Biochemist: A phenylalanine set in a loop between a glycine and a proline marks this site on lactoylglutathione lyase. The binder is a nanobody, and residues are numbered sequentially along each chain, not by an antibody scheme.

The target sequence is: MTIDHLAIWVRDLEAMRAFYETYFAATANEKYVNPRTDFSSYFLSFPDGGARLELMRKPGIPDSLNDAHAQFSGLIHFAVSVGSEAAVDALTERLRTDGFPIVGEPRRTGDGYYESVVLDPEQNRIEITA

The starting nanobody is: EVQLVESGGGVVQPGRSLRLSCAASGFAFEFFYMHWVRQAPGKGLEWIGNIRSGGSTDYNPSLKSLVTISRDDSTNTLYLQMNSLRAEDTAIYYCARQARATRKISLDYWGKGTLVTVSS

Predicted structure:
Amino acid sequence: MTIDHLAIWVRDLEAMRAFYETYFAATANEKYVNPRTDFSSYFLSFPDGGARLELMRKPGIPDSLNDAHAQFSGLIHFAVSVGSEAAVDALTERLRTDGFPIVGEPRRTGDGYYESVVLDPEQNRIEITA
Amino acid sequence: EVQLVESGGGVVQPGRSLRLSCAASGFAFEFFYMHWVRQAPGKGLEWIGNIRSGGSTDYNPSLKSLVTISRDDSTNTLYLQMNSLRAEDTAIYYCARQARATRKISLDYWGKGTLVTVSS
């Protein structure tokens, strides 16, 4: 068995889709809409396959309290492997230049990965790993 | 570098409408929440409203019927439409960017402002 997808609630569905398409080369499927509940979603696939990221929106979902300075119990990040240490550095600098928070600078971790940690537009943590 | 440049201010008669613009550069504008804030002579800052990345808006309840905020992500431009202007709307009008690091609202970059004078 494998993880098929991870899901996050988002406030701004189209902006979040555009972010992952722009910076992580994601591809969205056709938007699902349930007009009765005002629910909508995308599934994002990544270039080399693996688990998809589901973005979901509907009214009434409270905001997360996670941000650059606060973390809470539960799912806290997901990691995207970008293929090389140079790719980690390049994507991290592109995000920094475009105004996104870098909450962990590129470094070699104690457990043998090379990674940075960034926030997406809605303060979800992404590990960008080699 | 991040730059925000307001324009469209000037002298306007009471009862008229005015549209202000804010040109943004140096960041990925379409992914950021943007705000309008004003400061009347001798007063503190008054929040007017914001617009989110998806185009949804929140307004100061006291101004909601008088203002509309919009954005054009293709030109990196923020707009403030003001209607039925009164003398008390005389102020310097600022655009500001909301920081993305925290959920608490923090405005990390500001324009220099544009003066609107409502006078007969």

How do they meet?

Structural biologist: Every structure and binding effect here is computed, not measured. In CDR1, the binder's F31 rests against target A18, F19, Y23 and that loop phenylalanine, F100. CDR2 lies near target D12, while CDR3 spans target P101, P121 to Q123, and the loop from S64 to A68.

Biochemist: What does R103→K do in CDR3?

Structural biologist: It is expected to enhance affinity, and this variant becomes the running best. Arginine hydrogen-bonds to the backbone of target S64, N66 and E122. Lysine gives up the S64 and N66 bonds and contact with L65, but keeps the bonds to D67, E122 and Q123 and settles against N66. Its smaller charged tip may fit more easily, though the contacts alone don't explain the gain.

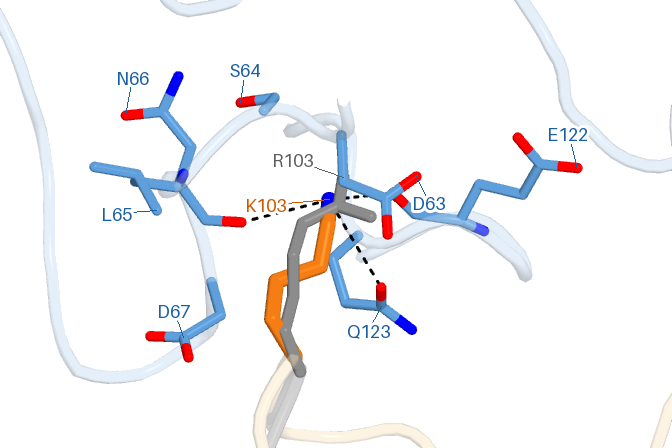
R103→K beside target S64 to D67, E122 and Q123, with the old side chain gray, the new one orange and target residues blue. Dashes in these pictures mark polar contacts in a single prediction; the text follows the consensus of the predictions, so the two can differ.

Biochemist: And F31→I + S53→L + K103→S, one substitution in each CDR?

Structural biologist: That variant is predicted to bind far worse, and it has no reliable placement on the target. It removes the binder's F31 ring and the lysine reaching target E122 and Q123, and enlarges a serine that only grazes target A15. Any of these could contribute.

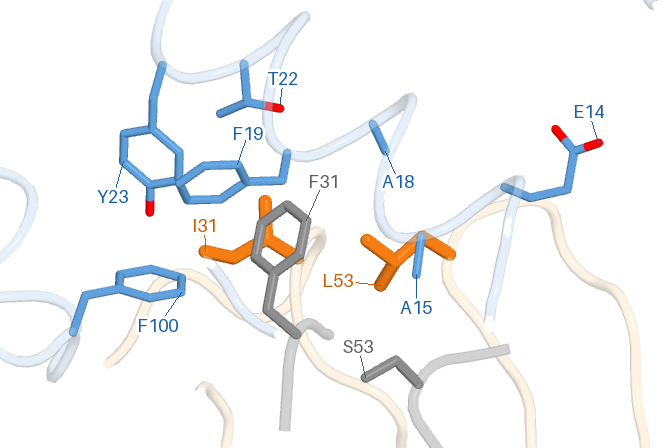
F31→I + S53→L with target A15, A18, F19, Y23 and F100.

Biochemist: How about G26→N + F31→M in CDR1, with R97→Q in CDR3?

Structural biologist: Together they are expected to reduce affinity sharply. Methionine still meets target F19, Y23 and F100 but misses A18, and the binder shifts, taking its R100 off target P101 and P121. Binder positions 26 and 97 have little contact to begin with, so I suspect the missing ring, although it isn't tested alone.

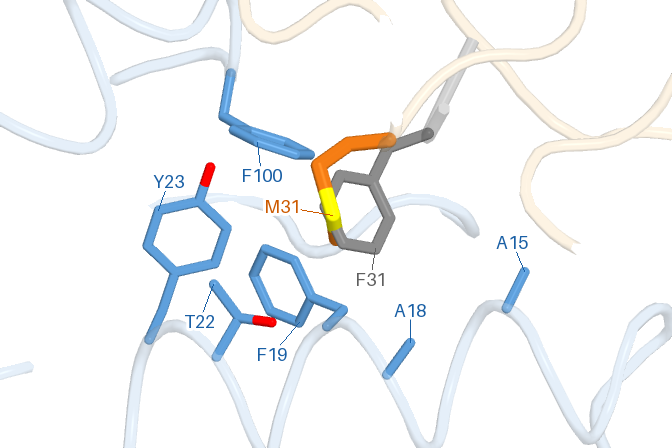
F31→M among target A18, F19, T22, Y23 and F100.

Biochemist: What happens with K103→R + K104→G + L107→F, all in CDR3?

Structural biologist: Binding is predicted to be worse. The restored arginine lies along target S64, L65 and D67 without lysine's hydrogen bonds to E122 and Q123. That agrees with the earlier preference for lysine, but binder positions 104 and 107, though off the target, could alter the loop's shape.

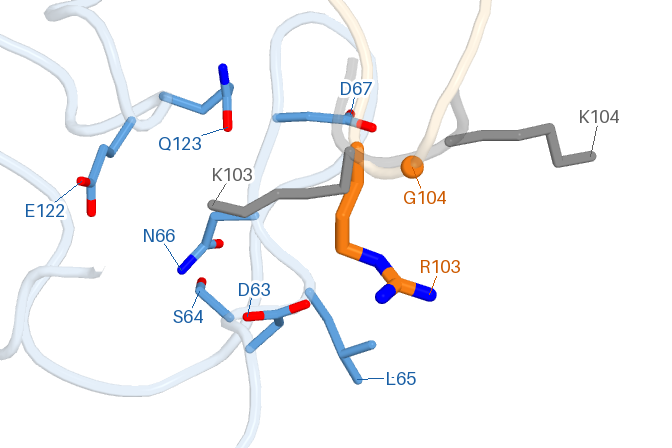
K103→R + K104→G near target D63 to D67, E122 and Q123.

Biochemist: And R100→Y alone, also in CDR3?

Structural biologist: This substitution is expected to reduce affinity greatly. Tyrosine touches target F100, P101 and P121, but arginine's hydrogen bonds with P121 and Q123 disappear. So do the backbone bonds from binder A101 to target A68 and from binder K103 to target D67. The rigid ring may push the neighboring backbone out of register.

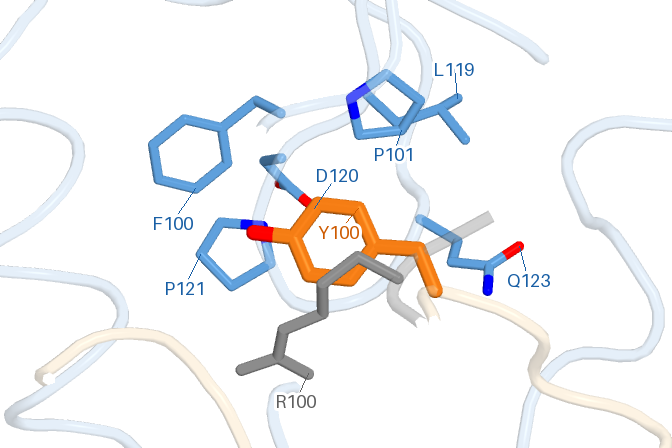
R100→Y beside target F100, P101, P121 and Q123.

Biochemist: What about G54→D + A99→S + R100→L, across CDR2 and CDR3?

Structural biologist: It is predicted to bind far better, so all three join K103 in the running best. Leucine loses arginine's bond to target P121 but covers F100, P101 and P121 and keeps the backbone bond to Q123. A nonpolar chain plausibly suits those rings. Binder D54 gains a backbone hydrogen bond with target D12 despite their like charges, while binder Y33 loses its bond there. Binder K103 trades its bonds to target E122 and Q123 for one to S64, and binder S99 makes no lasting contact. No single substitution can take the credit.

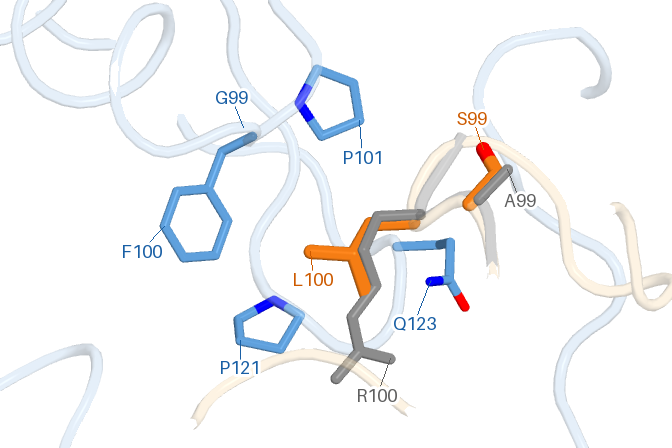
R100→L + A99→S with target G99, F100, P101, P121 and Q123.

Biochemist: What does Y33→F do in CDR1?

Structural biologist: Predicted affinity is essentially unchanged, so the running best keeps tyrosine. By now Y33 only brushes target D12, and phenylalanine lets go while binder S53 bonds to that aspartate. The hydroxyl appears dispensable in this background.

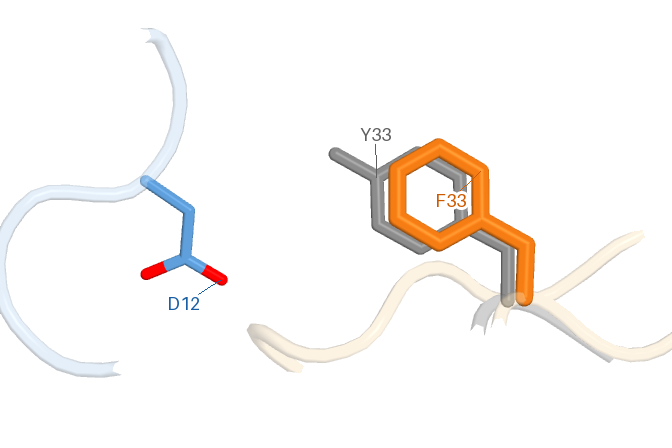
Y33→F near target D12.

Biochemist: And F32→S + L100→V + T102→H?

Structural biologist: Much worse binding is predicted. In CDR1, serine loses phenylalanine's contact with target G99. In CDR3, the shorter valine reaches target P101 but no longer F100 or P121. Histidine adds a hydrogen bond to target H69, which apparently cannot make up for the lost nonpolar contact.

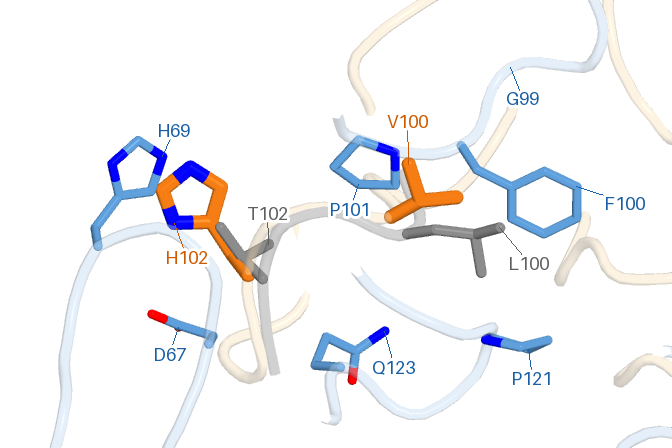
L100→V + T102→H with target D67, H69, F100, P101 and P121.

Biochemist: How does S99→P + K104→R + S106→V fare in CDR3?

Structural biologist: It is expected to reduce affinity substantially. None of these positions holds the target before or after, yet binder L100 and A101 lose their backbone bonds to target Q123 and A68. Proline restricts backbone geometry, so it may distort the stretch that follows it.

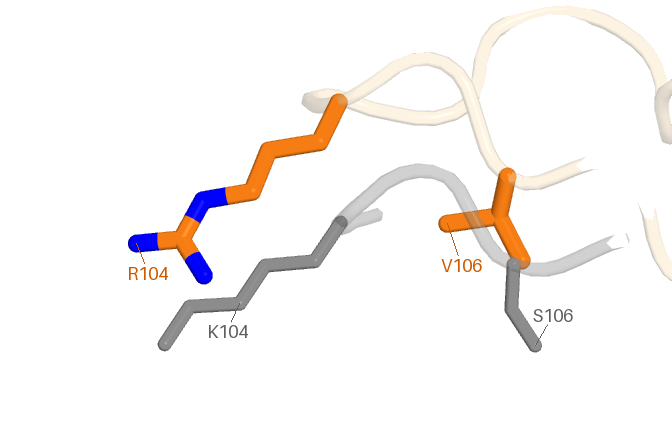
K104→R + S106→V, with no target residue close enough to draw.

Biochemist: What of F27→L + F31→M + D54→G?

Structural biologist: This variant is predicted to bind far worse. Methionine touches target T22 and F100, abandoning A18, F19 and Y23, and glycine loses the backbone bond to target D12. Binder position 27 stays at the fringe, by target T97 and D98. A flexible chain again seems a poor replacement for the F31 ring, though the reversal at 54 may matter too.

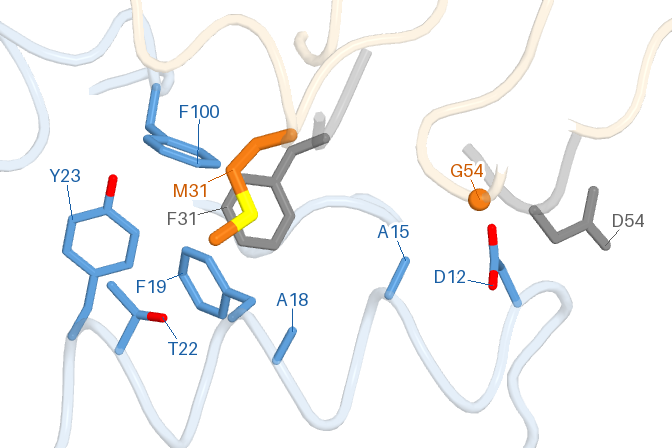
F31→M + D54→G with target D12, A18, F19, T22, Y23 and F100.

Biochemist: And F32→R + L100→W + K103→H?

Structural biologist: They are expected to reduce affinity severely, and no trustworthy pose emerges to show new contacts. The original residues meet target G99, the patch around F100 and the S64 loop, respectively. Tryptophan may be too bulky, as tyrosine seems to be, but that is conjecture.

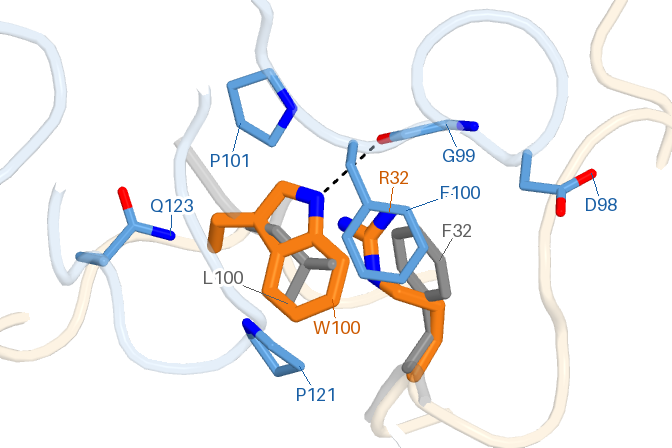
L100→W + F32→R with target D98 to P101, P121 and Q123.

Biochemist: What comes of A28→R + A101→F + T102→N?

Structural biologist: The prediction is worse binding. In CDR1, arginine adds a salt bridge to target D98 but approaches the positive target R94. In CDR3, phenylalanine adds contact with target A68, and asparagine bonds to target H69. Meanwhile binder K103 loses its bonds to the backbone of target S64 and N66. That loss or the repulsion may outweigh the additions.

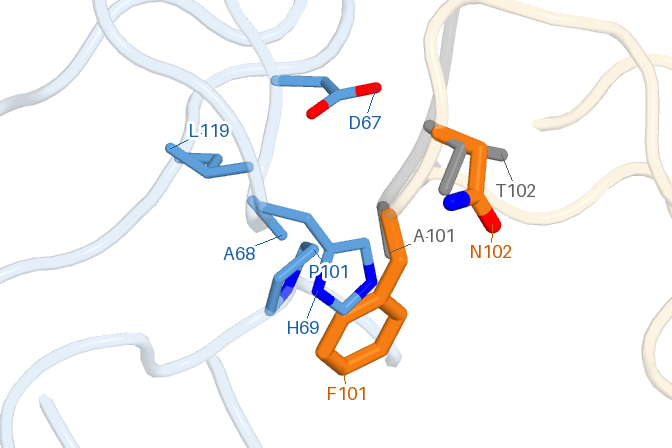
A101→F + T102→N beside target D67, A68, H69, P101 and L119.

Biochemist: And K104→R by itself?

Structural biologist: It is predicted to bind about as well, and the running best keeps lysine. Neither side chain engages the target steadily. This suggests that the earlier drop with S99→P + K104→R + S106→V owes more to the other substitutions.

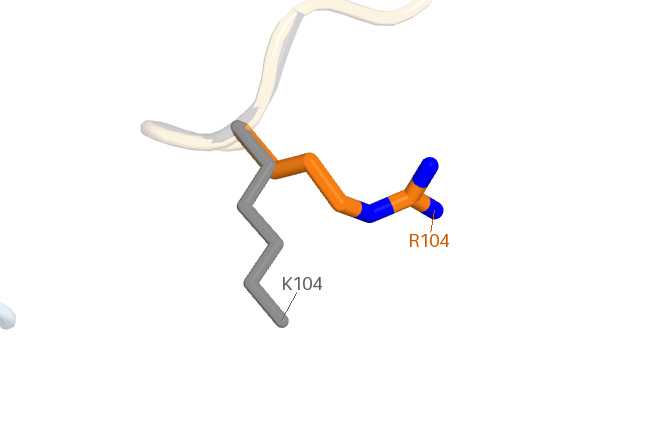
K104→R, with no target residue near enough to show.

Biochemist: What does F27→S + F31→G + F32→Y do in CDR1?

Structural biologist: The variant is predicted to bind far worse, and its position on the target is too uncertain to describe. Glycine removes the ring that lies against target A18, F19, Y23 and F100, serine removes another near target T97 and D98, and tyrosine adds a hydroxyl to the ring beside target G99. Losing binder F31 is the likeliest cause, but the others may share it.

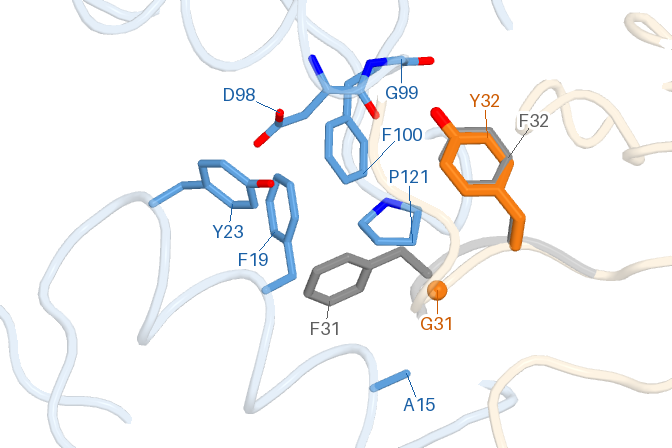
F31→G + F32→Y laid onto the running best's pose, with target F19, Y23, G99 and F100.

Biochemist: What about Y33→D + D54→S + S99→P?

Structural biologist: That combination is expected to reduce affinity by a wide margin. Binder D33 makes no stable contact, and S54 merely skims target D12. Binder L100 leaves target P101, and the backbone bonds to target Q123 and A68 vanish again. Both variants carrying P99 lose those bonds, which implicates proline without isolating it.

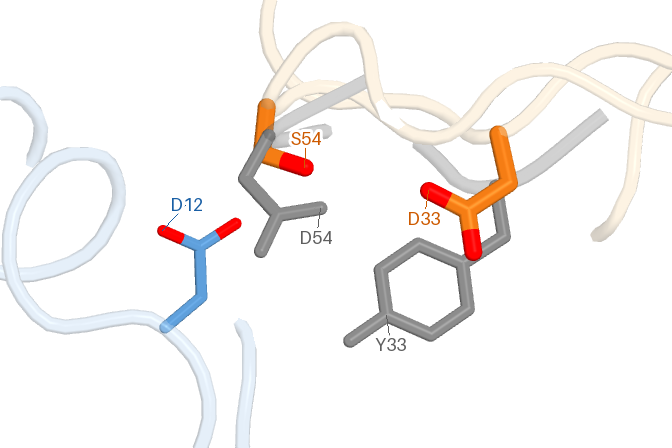
D54→S + Y33→D near target D12.

Biochemist: Which design is best overall?

Structural biologist: The one carrying G54→D + A99→S + R100→L + R103→K. It is predicted to bind far better than the starting nanobody, with a confidently modelled interface.

Its sequence is: EVQLVESGGGVVQPGRSLRLSCAASGFAFEFFYMHWVRQAPGKGLEWIGNIRSDGSTDYNPSLKSLVTISRDDSTNTLYLQMNSLRAEDTAIYYCARQSLATKKISLDYWGKGTLVTVSS

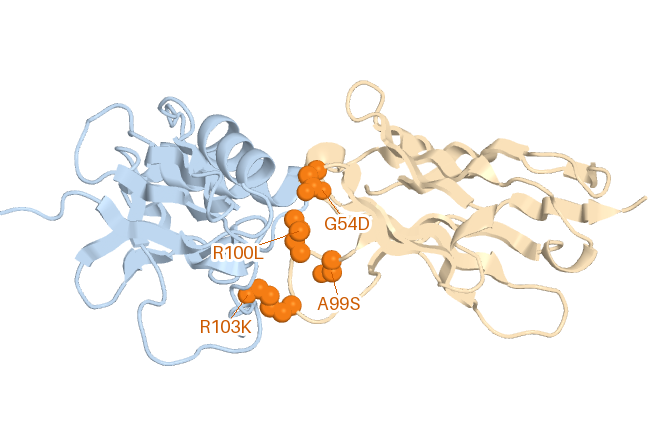
The whole final complex, with the target pale blue, the binder pale orange and the side chains that differ from the start as orange spheres.

Biochemist: So what does this target want from a binder?

Structural biologist: The predictions favor nonpolar contact around target F100. They favor phenylalanine at binder 31, against target A18, F19 and Y23, and leucine at binder 100, over target P101 and P121, although neither choice is tested alone. At binder 103, lysine is preferred to arginine beside the target's S64 loop and Q123. Binder F32 covers target G99, and the backbones of binder A28, D54, L100, A101 and K103 bond to target D98, D12, Q123, A68 and D67, respectively.

On the binder, the predictions argue against losing the F31 ring, placing a large aromatic or a short valine at 100, or putting proline at 99. Positions 33 and 104 tolerate the conservative substitutions tried, while new contacts at the edges do not appear to pay when existing CDR3 hydrogen bonds are lost.